The target is UPF0102 protein CVU44_12270, from unclassified Chloroflexota.

Target sequence: MNHNQKIGKWGEQAAAEYLLGRGYEIVERNARTPYGEIDLVARLEGFTVFVEVKARTTRSFGLPEEALTPRKLRHMRAAAGHYAAEHEIDNWQCDAIAVEGTPGTPPRFEHFENVTSGLE

Starting minibinder sequence: SEEIRRALRRAYRALQRIIDRFGRDAQRLIEELERRGDEEGRRIALRIFLAVMKVLQAPLRAIRRALNQ

The predicted pose of the binder on its target:
Amino acid sequence: MNHNQKIGKWGEQAAAEYLLGRGYEIVERNARTPYGEIDLVARLEGFTVFVEVKARTTRSFGLPEEALTPRKLRHMRAAAGHYAAEHEIDNWQCDAIAVEGTPGTPPRFEHFENVTSGLE
Amino acid sequence: SEEIRRALRRAYRALQRIIDRFGRDAQRLIEELERRGDEEGRRIALRIFLAVMKVLQAPLRAIRRALNQ
């Protein structure tokens, strides 16, 4: 596993723990669809949230604008929509979680809800 | 009461429509800025979109909590 893969895996675990600490249930990780992989599938109070995780070890900025391009948002929406249809999920949205820090220290989080609203 | 629950569901749907319209308009602007190669404008528009979406989720969460009682 190369350095970037290790940072990505660390970030996904940290985001999962962040969500668990806020009452979410983690339903699936790295869910594959024909439109791409969904990093985390979570639930809260009968509501499904499809989560894109972006991990960084630098202290630059909270939201990496390069990571949430229109193309990426469309792919997130398509993957989430496919998964939701396949599992008969009616109430869902797509979120992004930015994870900043280094493995072994408490990370910083920024949680952006419903980032694909209006794309369909 | 059931009347109150129906009113909350109507409010929820109305808020969803407002959020969806905002999202459509914001995404159209962001895509246009990308096509023009205006990366500074795109980043600013994205930040504004995410900030507004954050504010708009609070009333939706409040209604969901009320309906789960």

All structures and outcomes here are computed predictions, and none has been tested experimentally.

What is the predicted effect on binding of R to E at binder position 47, where the arginine lies against target E65 and forms a salt bridge with it? Strongly unfavourable: binding suffers, and the starting design remains the best design so far. The candidate has no reliable pose, probably because the edit turns attraction to E65 into repulsion.

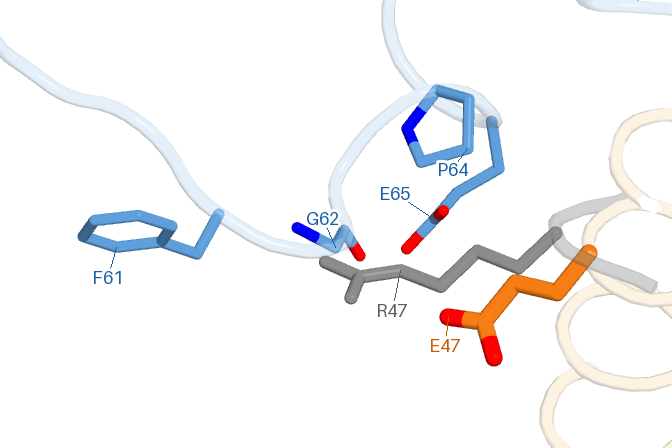
R to E at position 47 near target F61, P64 and E65, with the old side chain gray, the new one orange and target residues blue. Only one of the repeated predictions is pictured each time, with dashes for its possible hydrogen bonds; the text follows the consensus of the predictions, so the two can differ.

Consider I to T at position 30 with M to D at position 53, which replace residues resting on target P70 and N114 respectively. Does the pair raise, lower or preserve predicted binding? It lowers it sharply and is discarded. No convincing complex emerges. Both edits put polar groups at nonpolar contacts, and burying aspartate may be especially costly.

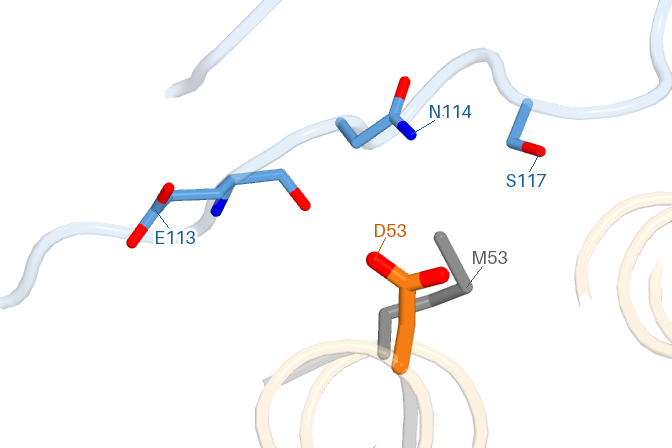
M to D at position 53, overlaid on the earlier pose beside target E113, N114 and S117.

Binder L50 sits against target L68 and F112, and binder M53 against target N114. Would binding be better or worse after L to E at position 50 and M to Q at position 53? Much worse, by prediction, so neither edit stays. The binder cannot be placed with confidence, plausibly because a charge now faces a hydrophobic patch.

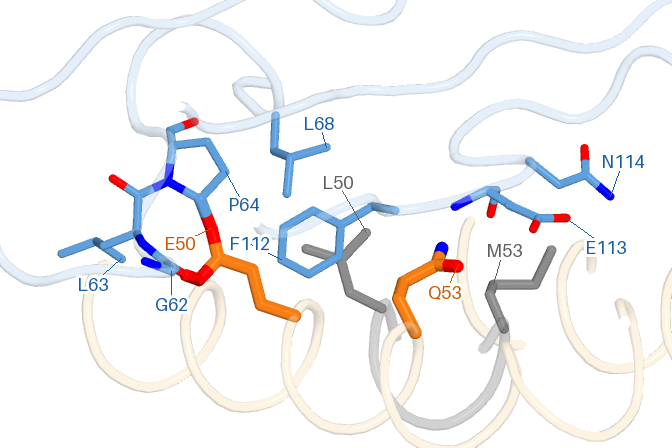
L to E at position 50 and M to Q at position 53, near target L68, F112 and N114.

How would you characterise R to E at position 64, where the arginine only grazes target F47? Unfavourable: predicted binding suffers, and the edit is dropped. The binder adopts a different pose in which the glutamate makes no lasting contact. A negative charge may be unwelcome near target E45.

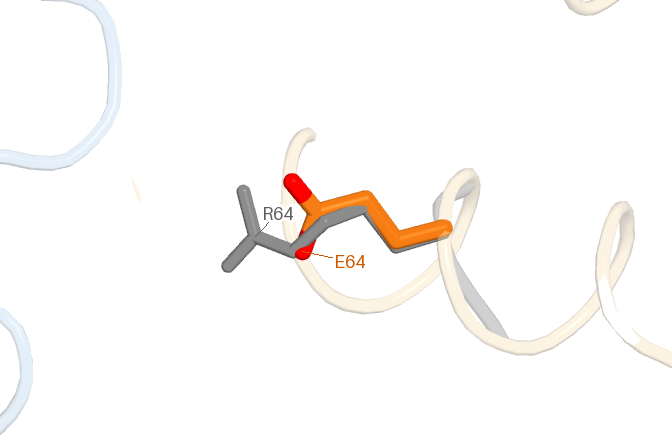
R to E at position 64, with the old binder overlaid on the new pose and no target residue close enough to draw.

Consider L to Q at position 50, which meets target L68 and F112, with M to L at position 53, which meets target N114. Does predicted binding rise, fall or hold? It falls, and the starting design stands. Binder Q50 contacts target E65 and L68 but misses F112, while binder L53 just brushes target L68. The pose shifts: binder Y12, R13 and Q16 gain contacts as R24, Q27 and R42 lose theirs. A weakened hydrophobic anchor may let the helices slide.

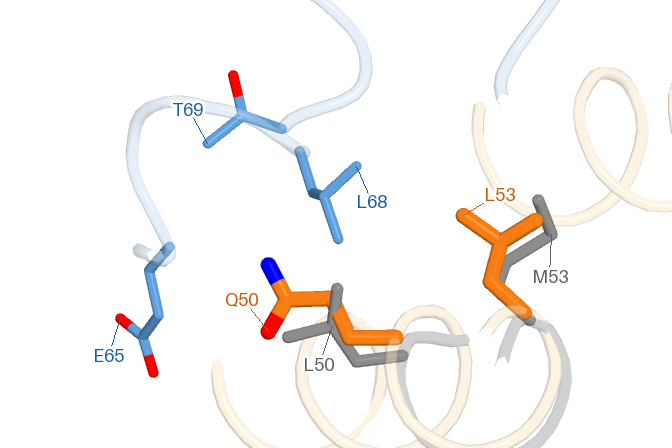
L to Q at position 50 and M to L at position 53 near target E65, L68 and T69, with the old binder overlaid on the new pose.

Would the binder do better or worse with F to Y at position 49 and Q to N at position 57, which lean on target V115 and E113 respectively? Neither: predicted binding is similar, and the edits are not kept. The tyrosine hydrogen-bonds to the V115 backbone, and the asparagine to the E113 backbone and target N114. Binder R42, R43 and L46 lose contact with target E65, which may offset those gains.

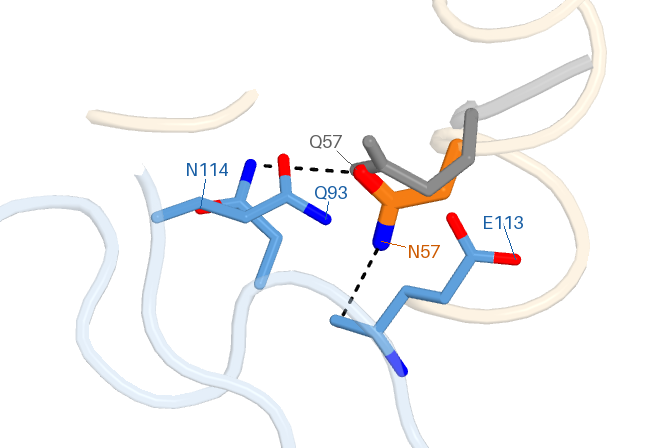
Q to N at position 57, beside target Q93, E113 and N114.

Binder E34 skims target T69 and P70, while binder Q57 rests on target E113. What is the effect of E to W at position 34 with Q to L at position 57? Very unfavourable: modelled binding suffers badly, and both are dropped. No dependable pose remains. Tryptophan may be too bulky here, or branched leucine may fit its polar surroundings poorly.

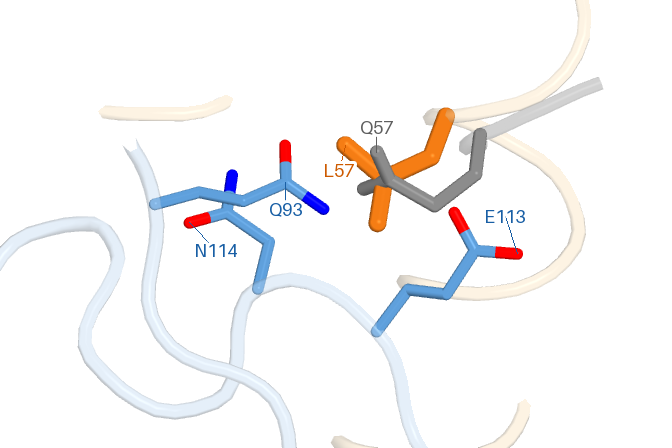
Q to L at position 57, beside target Q93, E113 and N114.

Take L to Y at position 46, which touches target E65 and L68, together with M to K at position 53, which touches target N114. Does this raise, lower or preserve predicted binding? It lowers it greatly, and neither is retained. The binder's placement becomes uncertain. Crowding by the ring and burial of the lysine's charge are both possible causes.

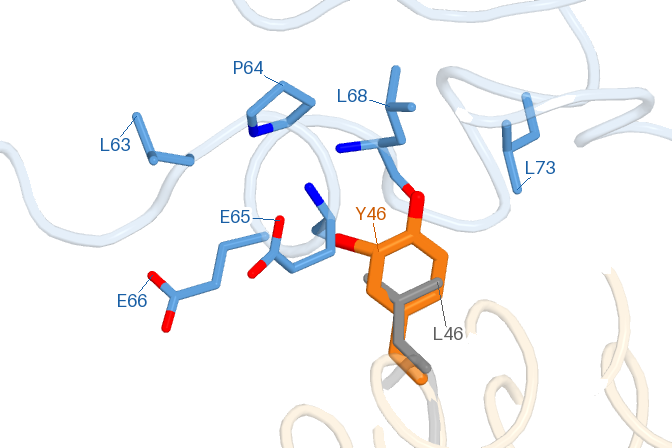
L to Y at position 46, among target E65, E66, L68 and L73.

Binder R24 lies on target G118, and binder E34 lightly meets target T69 and P70. Is binding better or worse after R to L at position 24 and E to W at position 34? Far worse, the prediction suggests, so both are discarded. There is no trustworthy pose. Tryptophan at 34 again comes under suspicion, though losing arginine beside the target's acidic end could also matter.

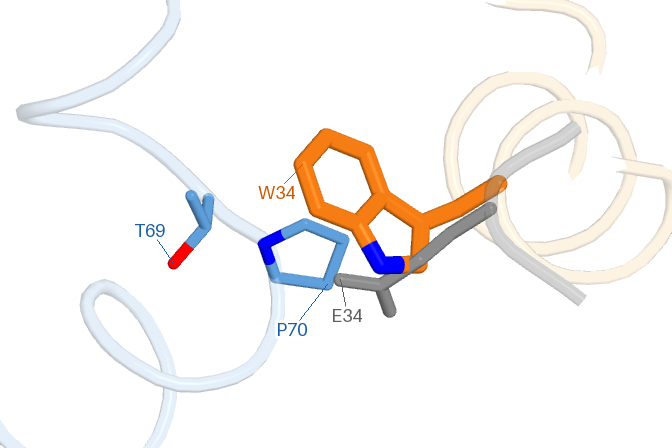
E to W at position 34, next to target T69 and P70.

How would you characterise Q to M at position 27, which contacts target L119, with R to P at position 65, which hardly reaches target E45? Neutral: predicted binding is about the same, so the starting design stays. The methionine spreads across target P70, L73 and L119, and the proline still only grazes E45. Proline's tendency to disrupt helices might cancel a gain in packing.

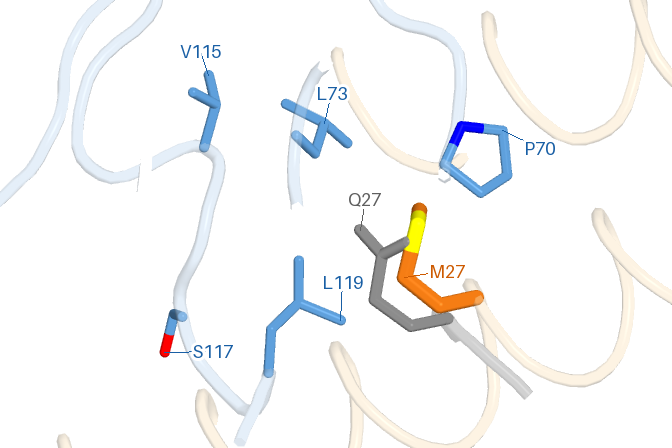
Q to M at position 27, among target P70, L73, V115 and L119.

Consider A to F at position 26, which has no regular target contact, with E to G at position 34, at the fringe of target T69 and P70. Does predicted binding rise, fall or hold? It falls steeply, and the candidate is set aside. No clear pose is found. The slight original contacts do not explain this, but added bulk or a flexible glycine could disturb the binder's first helix.

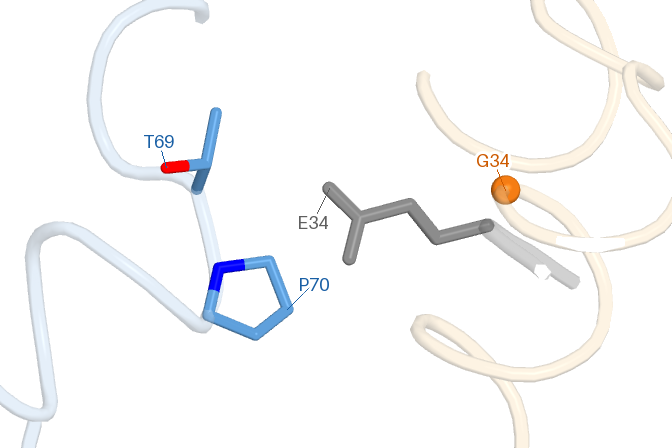
E to G at position 34, next to target T69 and P70.

Would the binder bind better or worse after R to A at position 47, which removes the salt bridge to target E65? Worse, by prediction, so arginine stays. Alanine scarcely reaches E65, and binder R42 loses its hydrogen bond to that residue's backbone. The loss is milder than with glutamate, consistent with removing an attraction without adding a repulsion.

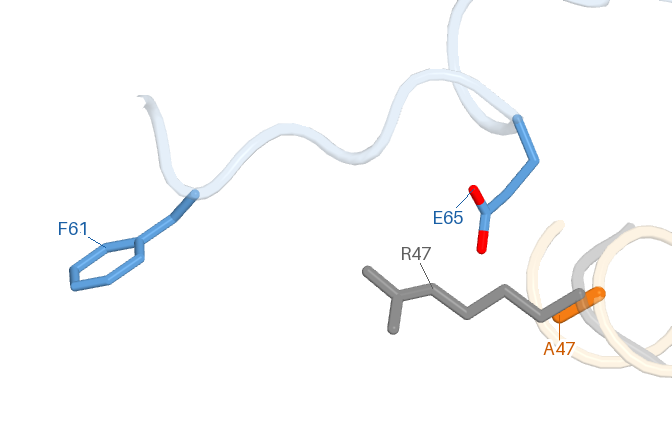
R to A at position 47, near target F61 and E65.

What is the effect of R to M at position 64, where the arginine has only a glancing contact with target F47? Favourable: predicted binding improves, and this becomes the best design so far. Methionine settles against target E45. Binder Q27 gains hydrogen bonds to the backbone of target V115 and S117, and binder Q57 to target Q93, although binder D20 loses its bond to S117. The benefit may come from this wider adjustment.

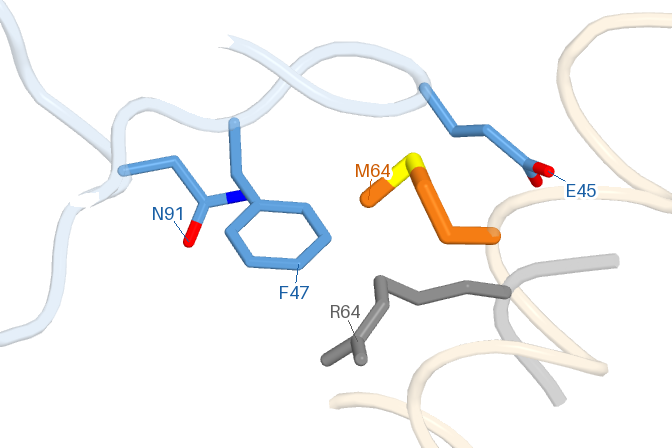
R to M at position 64, near target E45, F47 and N91.

In this design, binder D20 brushes target S117 and G118, and binder E34 rests on target P70. Do D to H at position 20 and E to F at position 34 raise, lower or preserve predicted binding? They roughly preserve it and are not adopted. Histidine lies against G118 and phenylalanine against P70, while binder M64 loses its packing with target E45. The exchange appears to be about even.

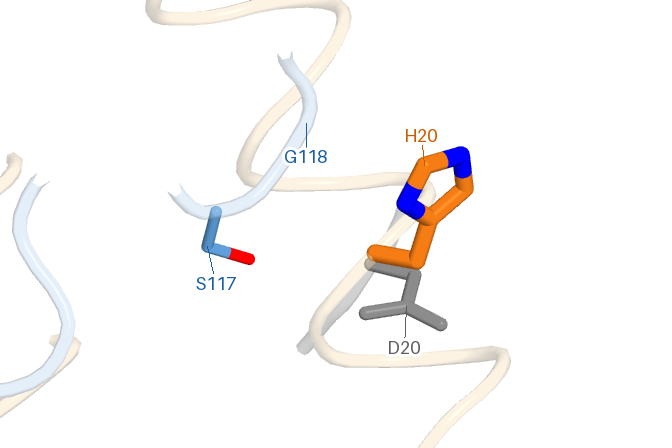
D to H at position 20, beside target S117 and G118.

Is binding better or worse after Q to E at position 16, which skims target N91, and L to E at position 46, which sits on target L68? It is predicted to be much worse, and neither edit survives. The complex has no settled arrangement. Glutamate at 46 would replace a hydrophobic contact with a negative charge near target E65 and E66, a likely contributor.

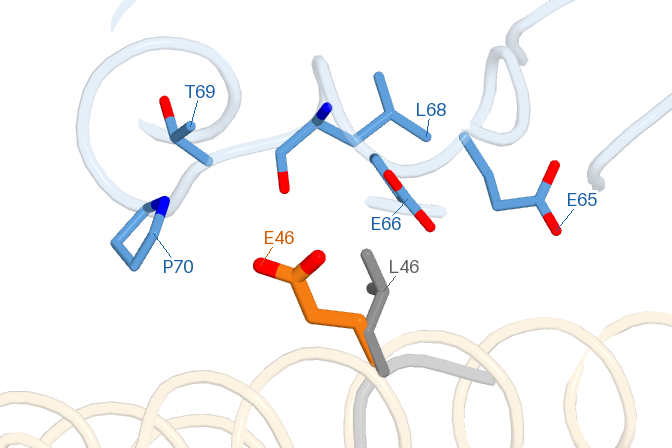
L to E at position 46, overlaid on the earlier pose near target E65, E66 and L68.

Binder I30 now only grazes target P70, while binder E34 presses against it. How would you characterise I to L at position 30 with E to L at position 34? Unfavourable: computed binding suffers, and both are dropped. Binder L34 keeps the P70 contact, but L30 has no stable partner and binder E31 stops packing there. Despite new contacts elsewhere, the fit around this proline seems poorer.

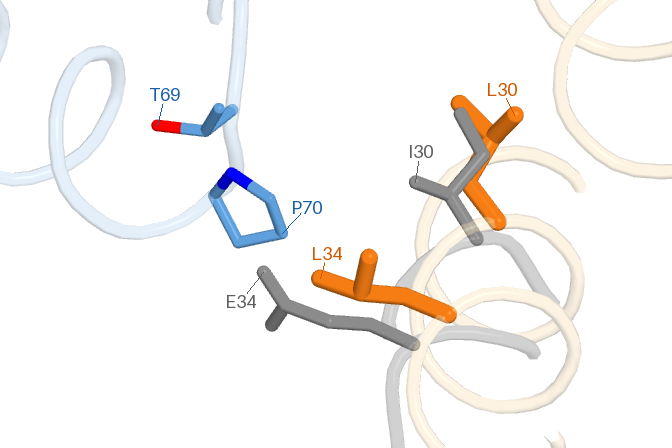
I to L at position 30 and E to L at position 34, beside target T69 and P70.

Consider Q to M at position 16, in faint contact with target N91, and N to Q at position 68, which hydrogen-bonds to the backbone of target E45. Does predicted binding rise, fall or hold? It falls a long way, and the pair is rejected. No reliable pose is left. The longer glutamine may misplace the hydrogen bond, though that hardly explains so large a loss.

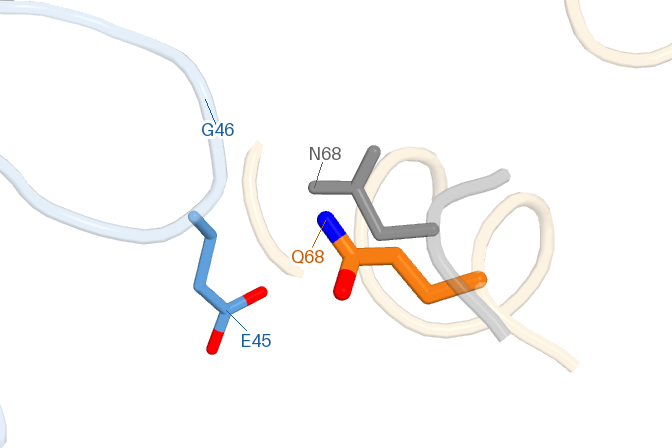
N to Q at position 68, overlaid on the earlier pose beside target E45 and G46.

Binder Q16 just reaches target N91, while binder Q57 hydrogen-bonds to target Q93 and N114 and lies along E113 and N114. Would binding be better or worse after Q to R at position 16 and Q to M at position 57? Better, by prediction, and both join the best design so far. The arginine only brushes target F47, N91 and N114. Methionine keeps the packing without the hydrogen bonds. It may be cheaper to bury than glutamine, or the added positive charge may suit this acidic face.

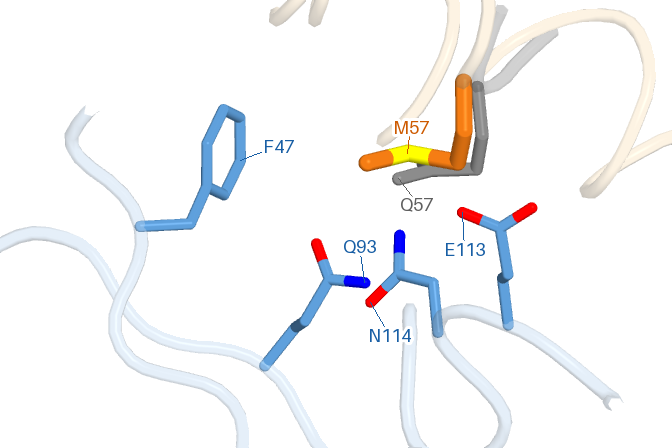
Q to M at position 57, among target F47, Q93, E113 and N114.

Binder Q27 hydrogen-bonds to the backbone of target V115 and S117 and touches G118 and L119, while binder M64 rests on target E45. What is the effect of Q to W at position 27 with M to R at position 64? Favourable: predicted binding improves, and both are kept. Tryptophan covers target P70, L73 and L119 and still bonds to the V115 backbone. The restored arginine meets target F47 and hydrogen-bonds to Q93, and binder R28 gains a salt bridge with target E120. Tryptophan's broad ring and NH donor plausibly suit this site, though neither edit can be credited alone.

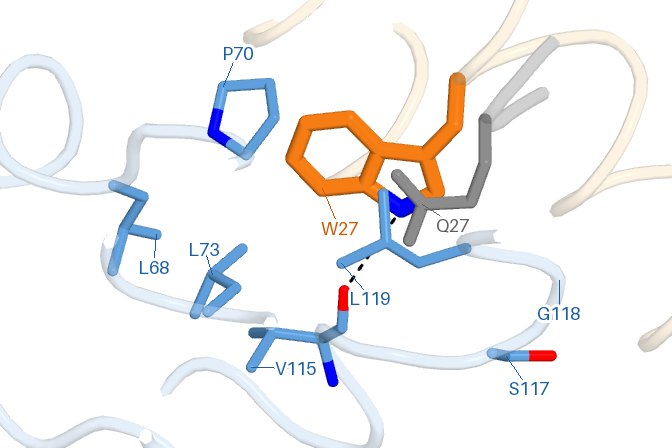
Q to W at position 27, among target P70, L73, V115 and L119.

This candidate is the best overall, with a confidently modelled interface and far better predicted binding than the start. Its net edits are Q to R at position 16, Q to W at position 27 and Q to M at position 57.

Final sequence: SEEIRRALRRAYRALRRIIDRFGRDAWRLIEELERRGDEEGRRIALRIFLAVMKVLMAPLRAIRRALNQ

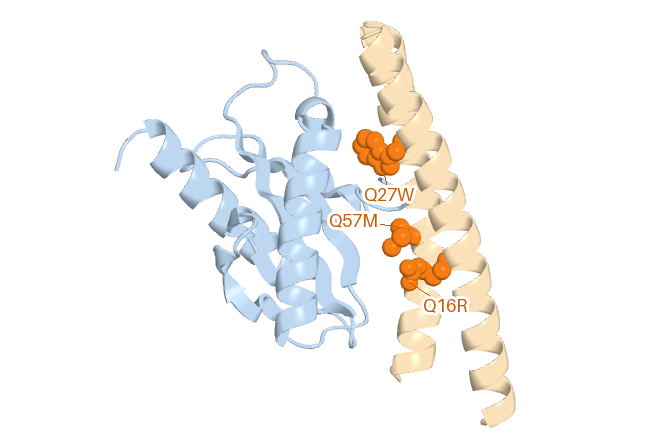
The final complex, with the target pale blue, the binder pale orange and side chains that differ from the start as orange spheres.

Against this target, the predictions favour a nonpolar centre on the binder's second helix: L46 near target E65 and L68, F49 on target V115, L50 on target L68 and F112, and M53 and M57 along target E113 and N114. On the first helix, they favour a large side chain at position 27 that covers target P70, L73 and L119 while donating a hydrogen bond to the V115 backbone.

Around that centre they favour complementary charges, with binder R28, R43 and R61 facing target E120, E66 and E113, and binder E31 facing target R74. Binder D20, R64 and N68 add hydrogen bonds at the edges. Arginine at 47 is preferred to alanine or glutamate, although its salt bridge is not among the final contacts. The predictions disfavour glutamate at 47 or 64 and, on the less certain evidence of paired edits, polar or charged replacements at 46, 50 and 53, tryptophan or glycine at 34, and a longer side chain at 68.